# Redesigning a nanobody against a PIN domain-containing protein

Target, a PIN domain-containing protein: MTNPAGEKPTLYIETTIPSYLAARPSRDLVIAGNQQITHEWWNEERERFQIYISQAVLLEAEAGDTKASLLRTNYLKDMQILPVTGEIETIAKEYISVLGIPDKSALDAVHLAYAVIYKLDYLLTWNCKHLAHGEIRKKLKKYNFSLGLETPEIVTPNELMRRD

Starting nanobody: EVQLVESGGGLVQAGGSLRLSCAASGFTLSDNLSTWYRQAPGKEREWVAAILPSGGTRYADSVKGRFTISRDNSKNTVYLQMNSLKPEDTAVYYCNVLASDEDGSVTFYWGQGTQVTVSS

Folding the sequences together gives this model.
Amino acid sequence: MTNPAGEKPTLYIETTIPSYLAARPSRDLVIAGNQQITHEWWNEERERFQIYISQAVLLEAEAGDTKASLLRTNYLKDMQILPVTGEIETIAKEYISVLGIPDKSALDAVHLAYAVIYKLDYLLTWNCKHLAHGEIRKKLKKYNFSLGLETPEIVTPNELMRRD
Amino acid sequence: EVQLVESGGGLVQAGGSLRLSCAASGFTLSDNLSTWYRQAPGKEREWVAAILPSGGTRYADSVKGRFTISRDNSKNTVYLQMNSLKPEDTAVYYCNVLASDEDGSVTFYWGQGTQVTVSS
Repeated sequence: MTNPAGEKPTLYIETTIPSYLAARPSRDLVIAGNQQITHEWWNEERERFQIYISQAVLLEAEAGDTKASLLRTNYLKDMQILPVTGEIETIAKEYISVLGIPDKSALDAVHLAYAVIYKLDYLLTWNCKHLAHGEIRKKLKKYNFSLGLETPEIVTPNELMRRD
Repeated sequence: EVQLVESGGGLVQAGGSLRLSCAASGFTLSDNLSTWYRQAPGKEREWVAAILPSGGTRYADSVKGRFTISRDNSKNTVYLQMNSLKPEDTAVYYCNVLASDEDGSVTFYWGQGTQVTVSS
């Protein structure tokens, strides 16, 4: 099913996005560049989307250094929270096995499950190990197709900057 | 061994108040994200309110200003104070905790639910 004409595209913000927004500039030039791109997308592009998060994003945003945690959660404070469903709980477990996601990264599968079950257009992330990864995209699309499910576009902020 | 037990539901007239409790055993609530959900018959489950490990709170737009979530760490219990109740608040209210255990597994824990009925 597609959105009616004129609705904003839907987007799930995964926890690495507020992490990049909250972090001090990295000594790694690639990461620092990606931090800058994340701030640019946040400031200039995010209003083009209907943005959602989940309990999983909130829980992960609370982890670690207290100062960074407060900044991360502040970036997320006004965002709409998607309720968990039994379907999300079930398919997240399937994704761990099918996609080869390690147990220590089980919340990555939960992020995917939210975006798929709620039929969101995009999942925005810097997690290039388990989410924005070519092998993951390919396996997820194949698996979801076998279930009659559509797959969100899993993208980094670079991929959603305005073309004009 | 994890258990969440809701209590405090009941029948109340519109404009009234109730306080729900969710007592946890088998883990520490302050380390986890606690959430209240509700589900009316024939409707989708609705997210209501959450309290973060830090103590920060979030509310659905439909309940902002009327409901208050809080936590008493000494009793390992989370509360939902519901004021100015409306008939549309009638639902079974569920306590939920998202937890990550030592092996990295992720589990949503649920209480049994407590019925809230608001008569007009």

The site is mostly helical, with an adjoining loop. Target Gln55 hydrogen bonds to binder Thr35, Tyr37 and Asn96. The nanobody's framework covers target Ile81, Pro83 and Val84, its CDR2 loop meets target Glu62 and Lys77, and CDR3 reaches target Leu59, Glu89 and Leu107.

All structures and binding effects here are computed rather than measured. Numbering is sequential along each chain, not by antibody convention. Every mutation is made in the working design, the best binder so far.

## Round 1: Arg58Leu

With Arg58Leu, predicted affinity improves. The arginine hydrogen bonds to the backbone of target Leu76, Lys77 and Met79, whereas leucine only grazes Ile81 and the target's own Leu58. These sparser contacts do not explain the gain. The mutation is kept.

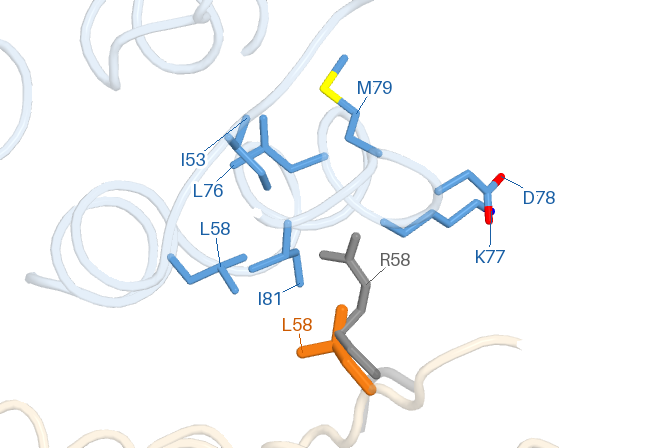
Arg58Leu near target Leu58, Lys77 and Ile81, with the old side chain gray, the new orange and target residues blue. In every panel, a dashed line is a polar contact in that particular model; the text counts only contacts that most of the models share.

## Round 2: Leu33Gln

The Leu33Gln variant loses much of its predicted affinity. In CDR1, leucine rests against target Gln55. With polar glutamine there, the binder cannot be placed reliably, so its new contacts are unknown. The working design stands.

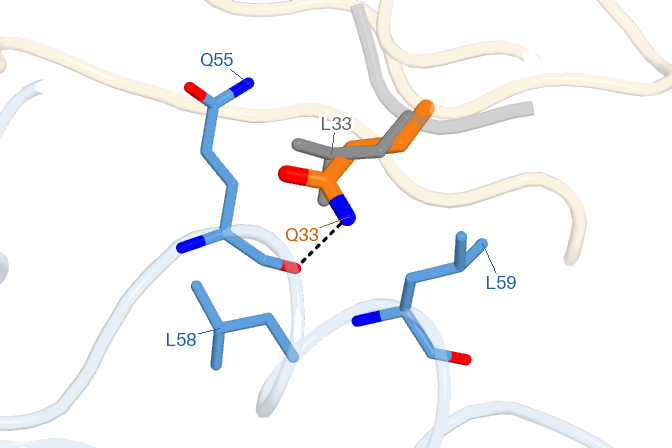
Leu33Gln near target Gln55, Leu58 and Leu59.

## Round 3: Leu52Val, Asn96Leu and Ser105Arg

Together, Leu52Val, Asn96Leu and Ser105Arg are predicted to strongly disfavor complex formation. Beforehand, binder Leu52 touches target Glu62, Asn96 bonds to target Gln55, and Ser105 skims target Asp103 and Ala106. The variant has no dependable orientation. Leucine cannot reproduce asparagine's hydrogen bond, which may matter, but no mutation is isolated. All are dropped.

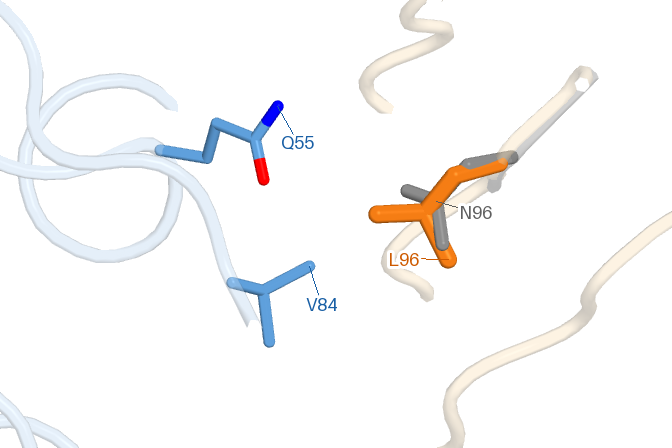
Asn96Leu near target Gln55 and Val84.

## Round 4: Leu33Gln, Pro53Thr and Ser105Thr

With Leu33Gln, Pro53Thr and Ser105Thr, modelled affinity improves. Binder Gln33 trades leucine's contact with target Gln55 for hydrogen bonds to target Glu62 and the backbone of target Leu58 and Leu59. In CDR2, Thr53 also bonds to Glu62, offering a hydroxyl and a backbone NH that proline lacks. Binder Thr105 remains peripheral.

Since Leu33Gln alone fares badly, glutamine seems to need a partner, plausibly Thr53. All three mutations carry forward.

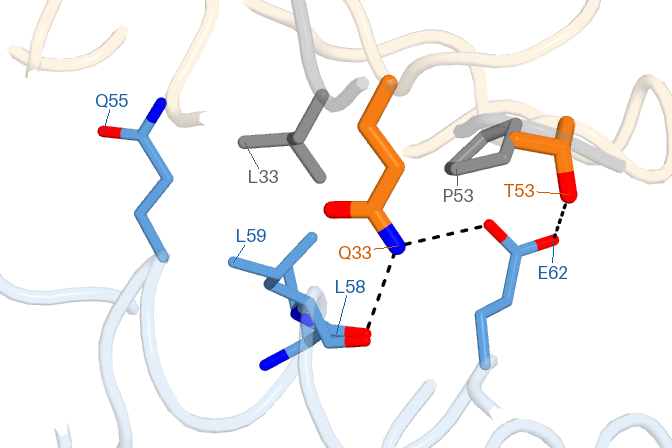
Leu33Gln and Pro53Thr near target Gln55, Leu58, Leu59 and Glu62.

## Round 5: Leu58Tyr

The Leu58Tyr variant loses predicted affinity. Leucine lies against target Leu58 and Lys77. Tyrosine exchanges the latter for target Ile81 and bonds to the backbone of target Thr73, but binder Gln33 and Arg45 lose their bonds to the target backbone. The larger ring may shift the binder. Leucine stays.

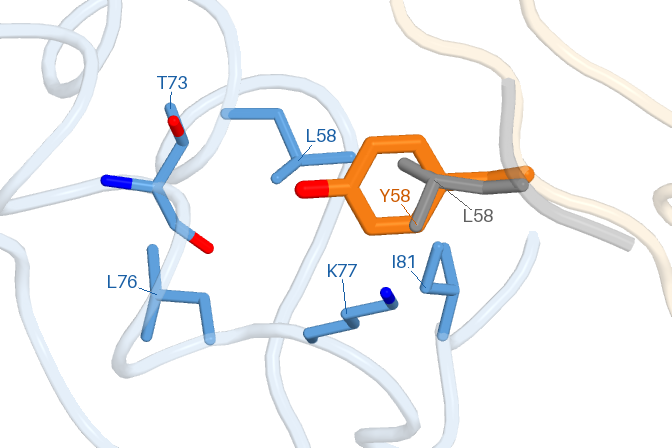
Leu58Tyr near target Leu58, Thr73, Lys77 and Ile81.

## Round 6: Gln33Leu

The reversion Gln33Leu is expected to strongly disfavor complex formation. Leucine touches target Gln55 and Leu58, but its side chain cannot bond to Glu62 or the helix backbone. This isolates glutamine's value in the present setting, and it is retained.

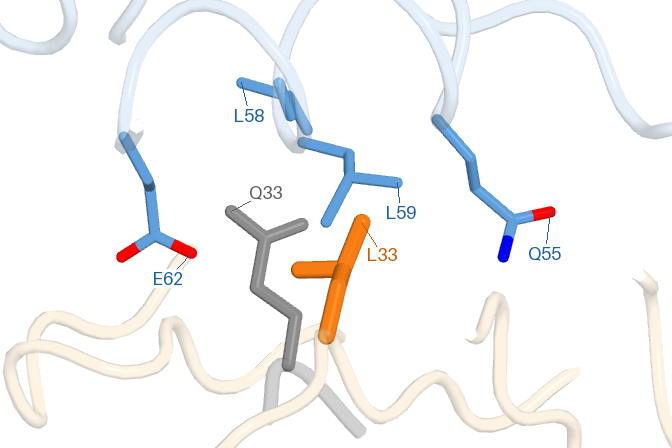
Gln33Leu near target Gln55, Leu58, Leu59 and Glu62.

## Round 7: Thr105Gln

With Thr105Gln, computed affinity is roughly maintained. Both CDR3 side chains merely brush target Asp103, suggesting that neither contributes much, although binder Val106 loses contact with target Ala106. The working design keeps threonine.

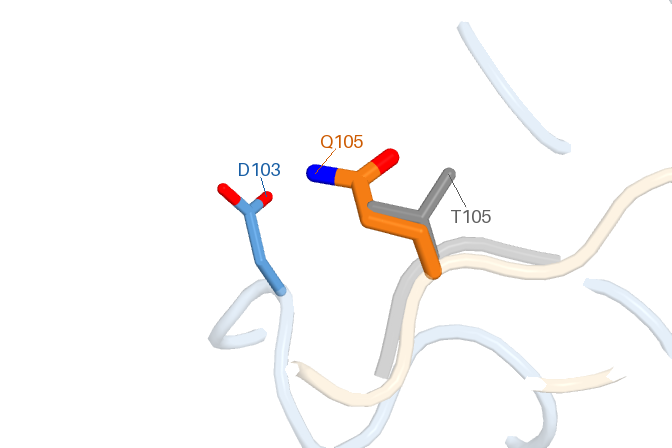
Thr105Gln beside target Asp103.

## Round 8: Phe108Lys

The Phe108Lys variant suffers a large loss of predicted affinity. The CDR3 phenylalanine nestles against target Gln55, Val84 and Glu89. Lysine could in principle pair with that glutamate, but no reliable complex emerges, perhaps because the ring's broad nonpolar face is needed. Phenylalanine stays.

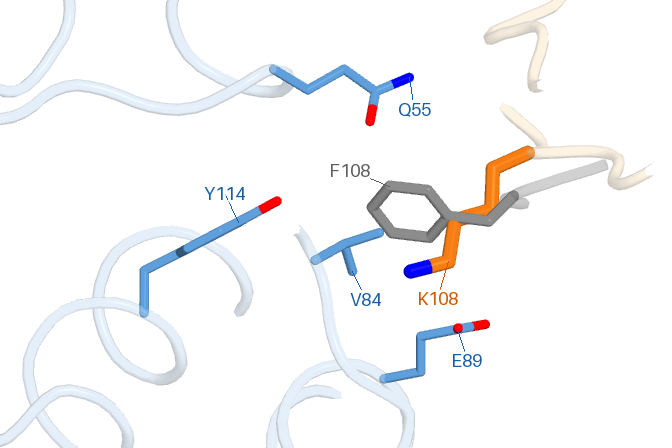
Phe108Lys, laid onto the earlier design's pose, near target Gln55, Val84 and Glu89.

## Round 9: Leu52Tyr and Phe108Ile

Leu52Tyr with Phe108Ile is predicted to sharply disfavor complex formation. The binder sits differently: Tyr52 leaves leucine's partner, target Thr73, for target Gln80 and the Ile81 backbone. Of phenylalanine's contacts, Ile108 retains only a faint one with target Gln55. Either mutation could drive the shift, and neither is kept.

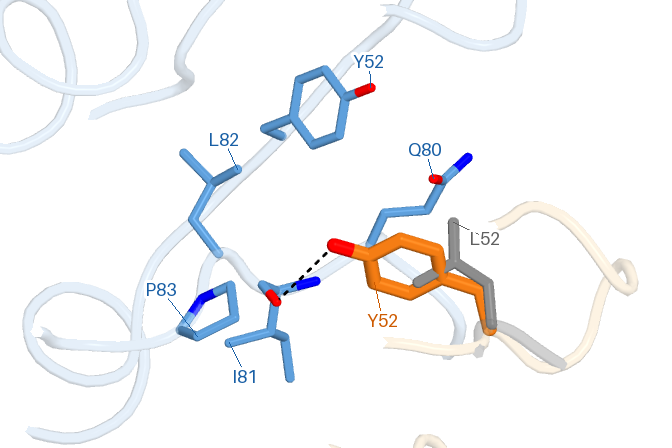
Leu52Tyr near target Gln80 and Ile81, with the old binder laid onto the new pose.

## Round 10: Thr35Val

With Thr35Val, predicted affinity worsens greatly. In CDR1, threonine now only grazes target Gln55, while valine presses against it. Binder Arg45 loses its bond to the target Val84 backbone, and Leu52 moves from target Thr73 to Glu62. Replacing a hydroxyl with a methyl may suit the polar surroundings of Gln55 poorly. Threonine remains.

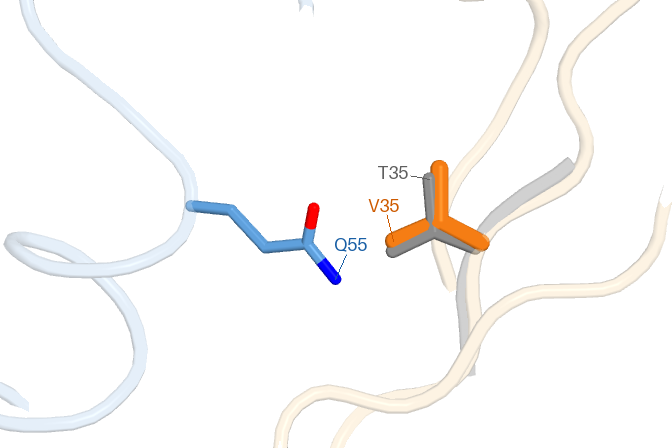
Thr35Val beside target Gln55.

## Round 11: Gln33Ile, Asn96Leu and Leu98Met

The variant combining Gln33Ile, Asn96Leu and Leu98Met loses much of its modelled affinity. It removes the amides that bond to target Glu62 and Gln55, and alters the leucine covering target Gln55, Ala56 and Leu59. Its placement is uncertain, so lost hydrogen bonding is only a plausible cause. The set is discarded.

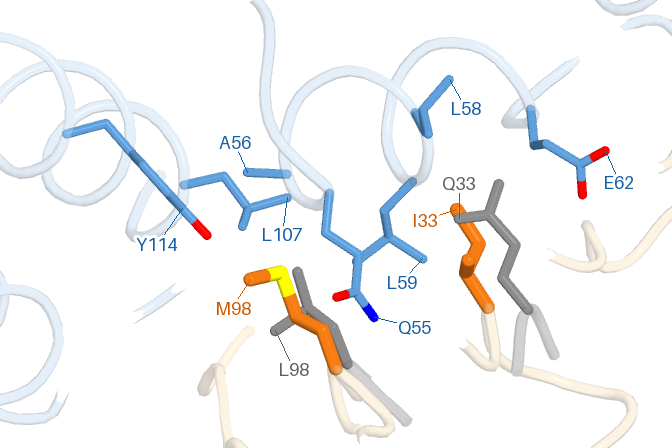
Gln33Ile and Leu98Met near target Gln55, Ala56, Leu59 and Glu62.

## Round 12: Ser54Asp

Ser54Asp is expected to strongly disfavor complex formation. The CDR2 serine bonds through its backbone to target Glu62, whereas aspartate only skims target Leu70. Binder Gln33 also loses its hydrogen bonds to the target. Repulsion between the negative aspartate and glutamate probably disrupts this network. Serine stays.

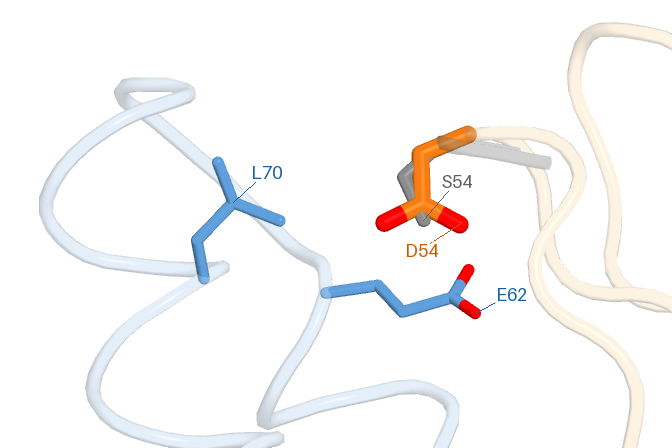
Ser54Asp near target Glu62 and Leu70.

## Round 13: Phe108Tyr

With Phe108Tyr, computed affinity falls steeply. Tyrosine still meets target Val84 and Glu89 and adds a hydrogen bond to target Tyr114, but loses contact with Gln55. Accommodating the hydroxyl may pull the ring out of position, so a new bond need not bring a gain. The mutation is rejected.

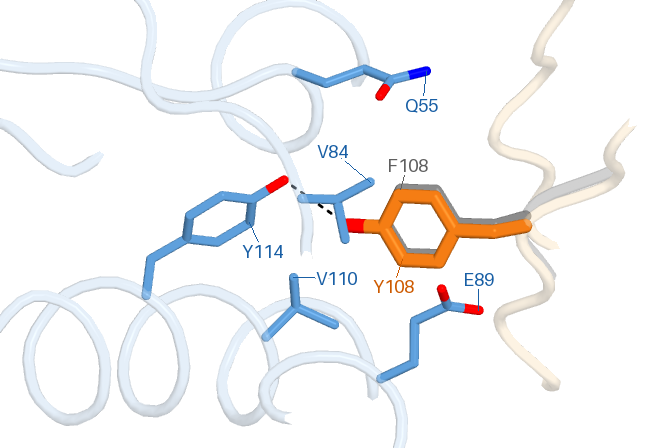
Phe108Tyr near target Gln55, Val84, Glu89 and Tyr114.

## Round 14: Thr53Asn

The Thr53Asn variant is predicted to bind far more weakly. Asparagine preserves the backbone hydrogen bond to target Glu62 but loses the side-chain one. Threonine's hydroxyl appears better placed for the carboxylate than the longer amide, and threonine is retained.

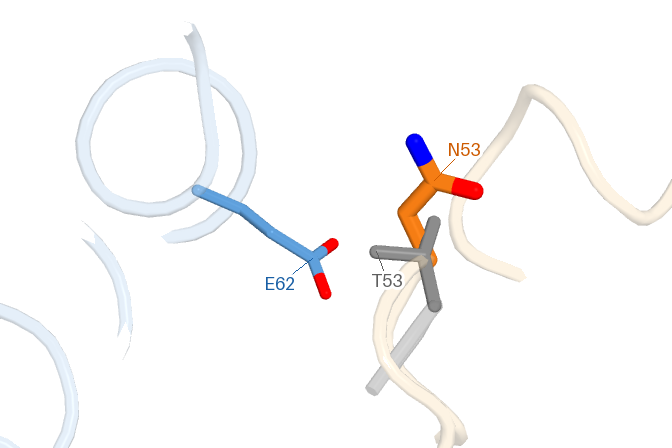
Thr53Asn beside target Glu62.

## Round 15: Thr28Leu and Ser100Lys

Thr28Leu with Ser100Lys is predicted to favor complex formation. Position 28 in CDR1 makes no lasting target contact before or after. In CDR3, serine scarcely reaches target Leu59, while the longer lysine bonds to the backbone of target Lys104. That bond may help, but neither mutation is tested alone. Both join the working design.

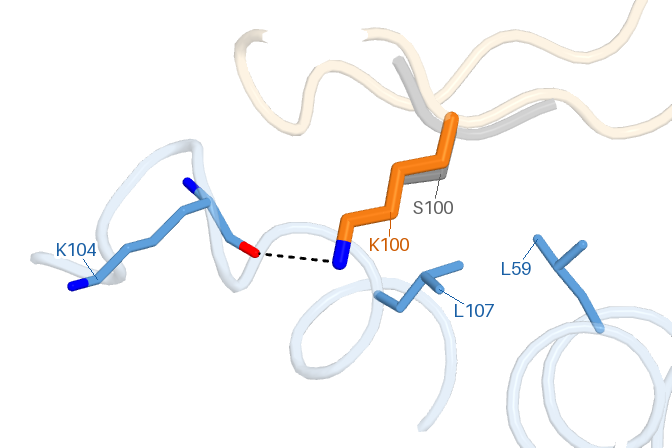
Ser100Lys near target Leu59, Lys104 and Leu107.

## Round 16: Thr53Val, Leu58Ile and Phe108Ile

With Thr53Val, Leu58Ile and Phe108Ile, modelled affinity worsens greatly. Binder Val53 lacks the hydroxyl that bonds to target Glu62, Ile58 contacts target Leu58 instead of Lys77, and Ile108 loses target Gln55. Binder Gln33 also gives up its bonds to target Leu59 and Glu62. The effects cannot be separated, and all three mutations are dropped.

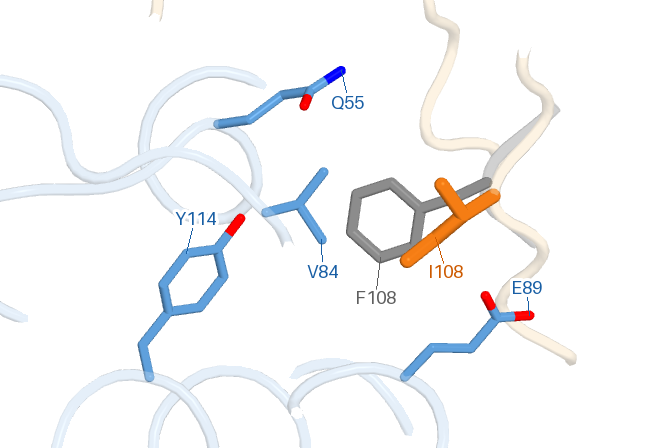
Phe108Ile near target Gln55, Val84 and Glu89.

## Round 17: Ala99Arg

The Ala99Arg variant gains predicted affinity. Neither residue at this CDR3 position touches the target consistently, so the contacts offer no explanation. An effect on loop shape or overall charge is possible. The mutation is kept.

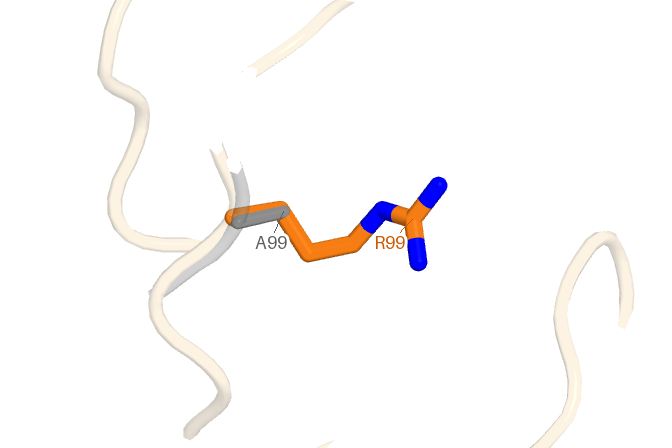
Ala99Arg, with no target residue close enough to be drawn.

## What this target wants from a binder

The best design carries Thr28Leu, Leu33Gln, Pro53Thr, Arg58Leu, Ala99Arg, Ser100Lys and Ser105Thr. Its interface is modelled with confidence, and its predicted binding is far better than at the start.

Final nanobody: EVQLVESGGGLVQAGGSLRLSCAASGFLLSDNQSTWYRQAPGKEREWVAAILTSGGTLYADSVKGRFTISRDNSKNTVYLQMNSLKPEDTAVYYCNVLRKDEDGTVTFYWGQGTQVTVSS

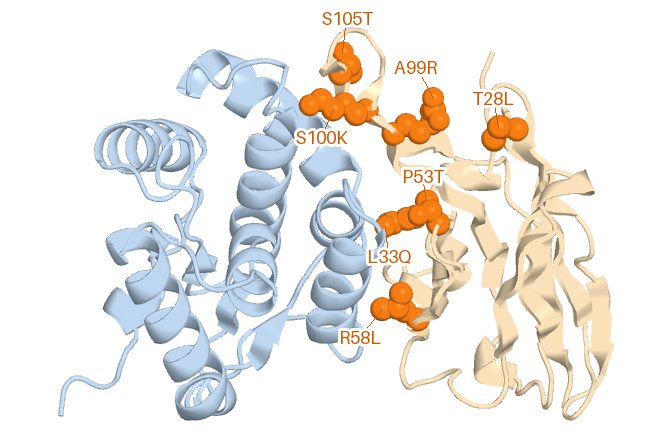
The final complex, with the target pale blue, the binder pale orange and side chains that differ from the start as orange spheres.

Around target Glu62, the predictions favor neutral hydrogen bond donors: binder Gln33 together with Thr53 and Ser54. They disfavor aspartate at 54 and losing the hydroxyl at 53.

Around target Gln55 and Val84, they favor keeping binder Thr35 polar and Phe108 aromatic without an added hydroxyl. Binder Tyr37, Arg45 and Asn96 supply hydrogen bonds here, while Trp47, Leu98, Val106 and Trp110 provide nonpolar contact on and around this patch, though none of these is tested alone.

Toward the edges, the predictions favor leucine over arginine or tyrosine at binder position 58, arginine at 99, and Lys100 in combination with Leu28. Above all, they argue against disturbing the residues around target Gln55 and Glu62, where even modest swaps such as Thr35Val, Thr53Asn and Phe108Tyr carry a large predicted cost.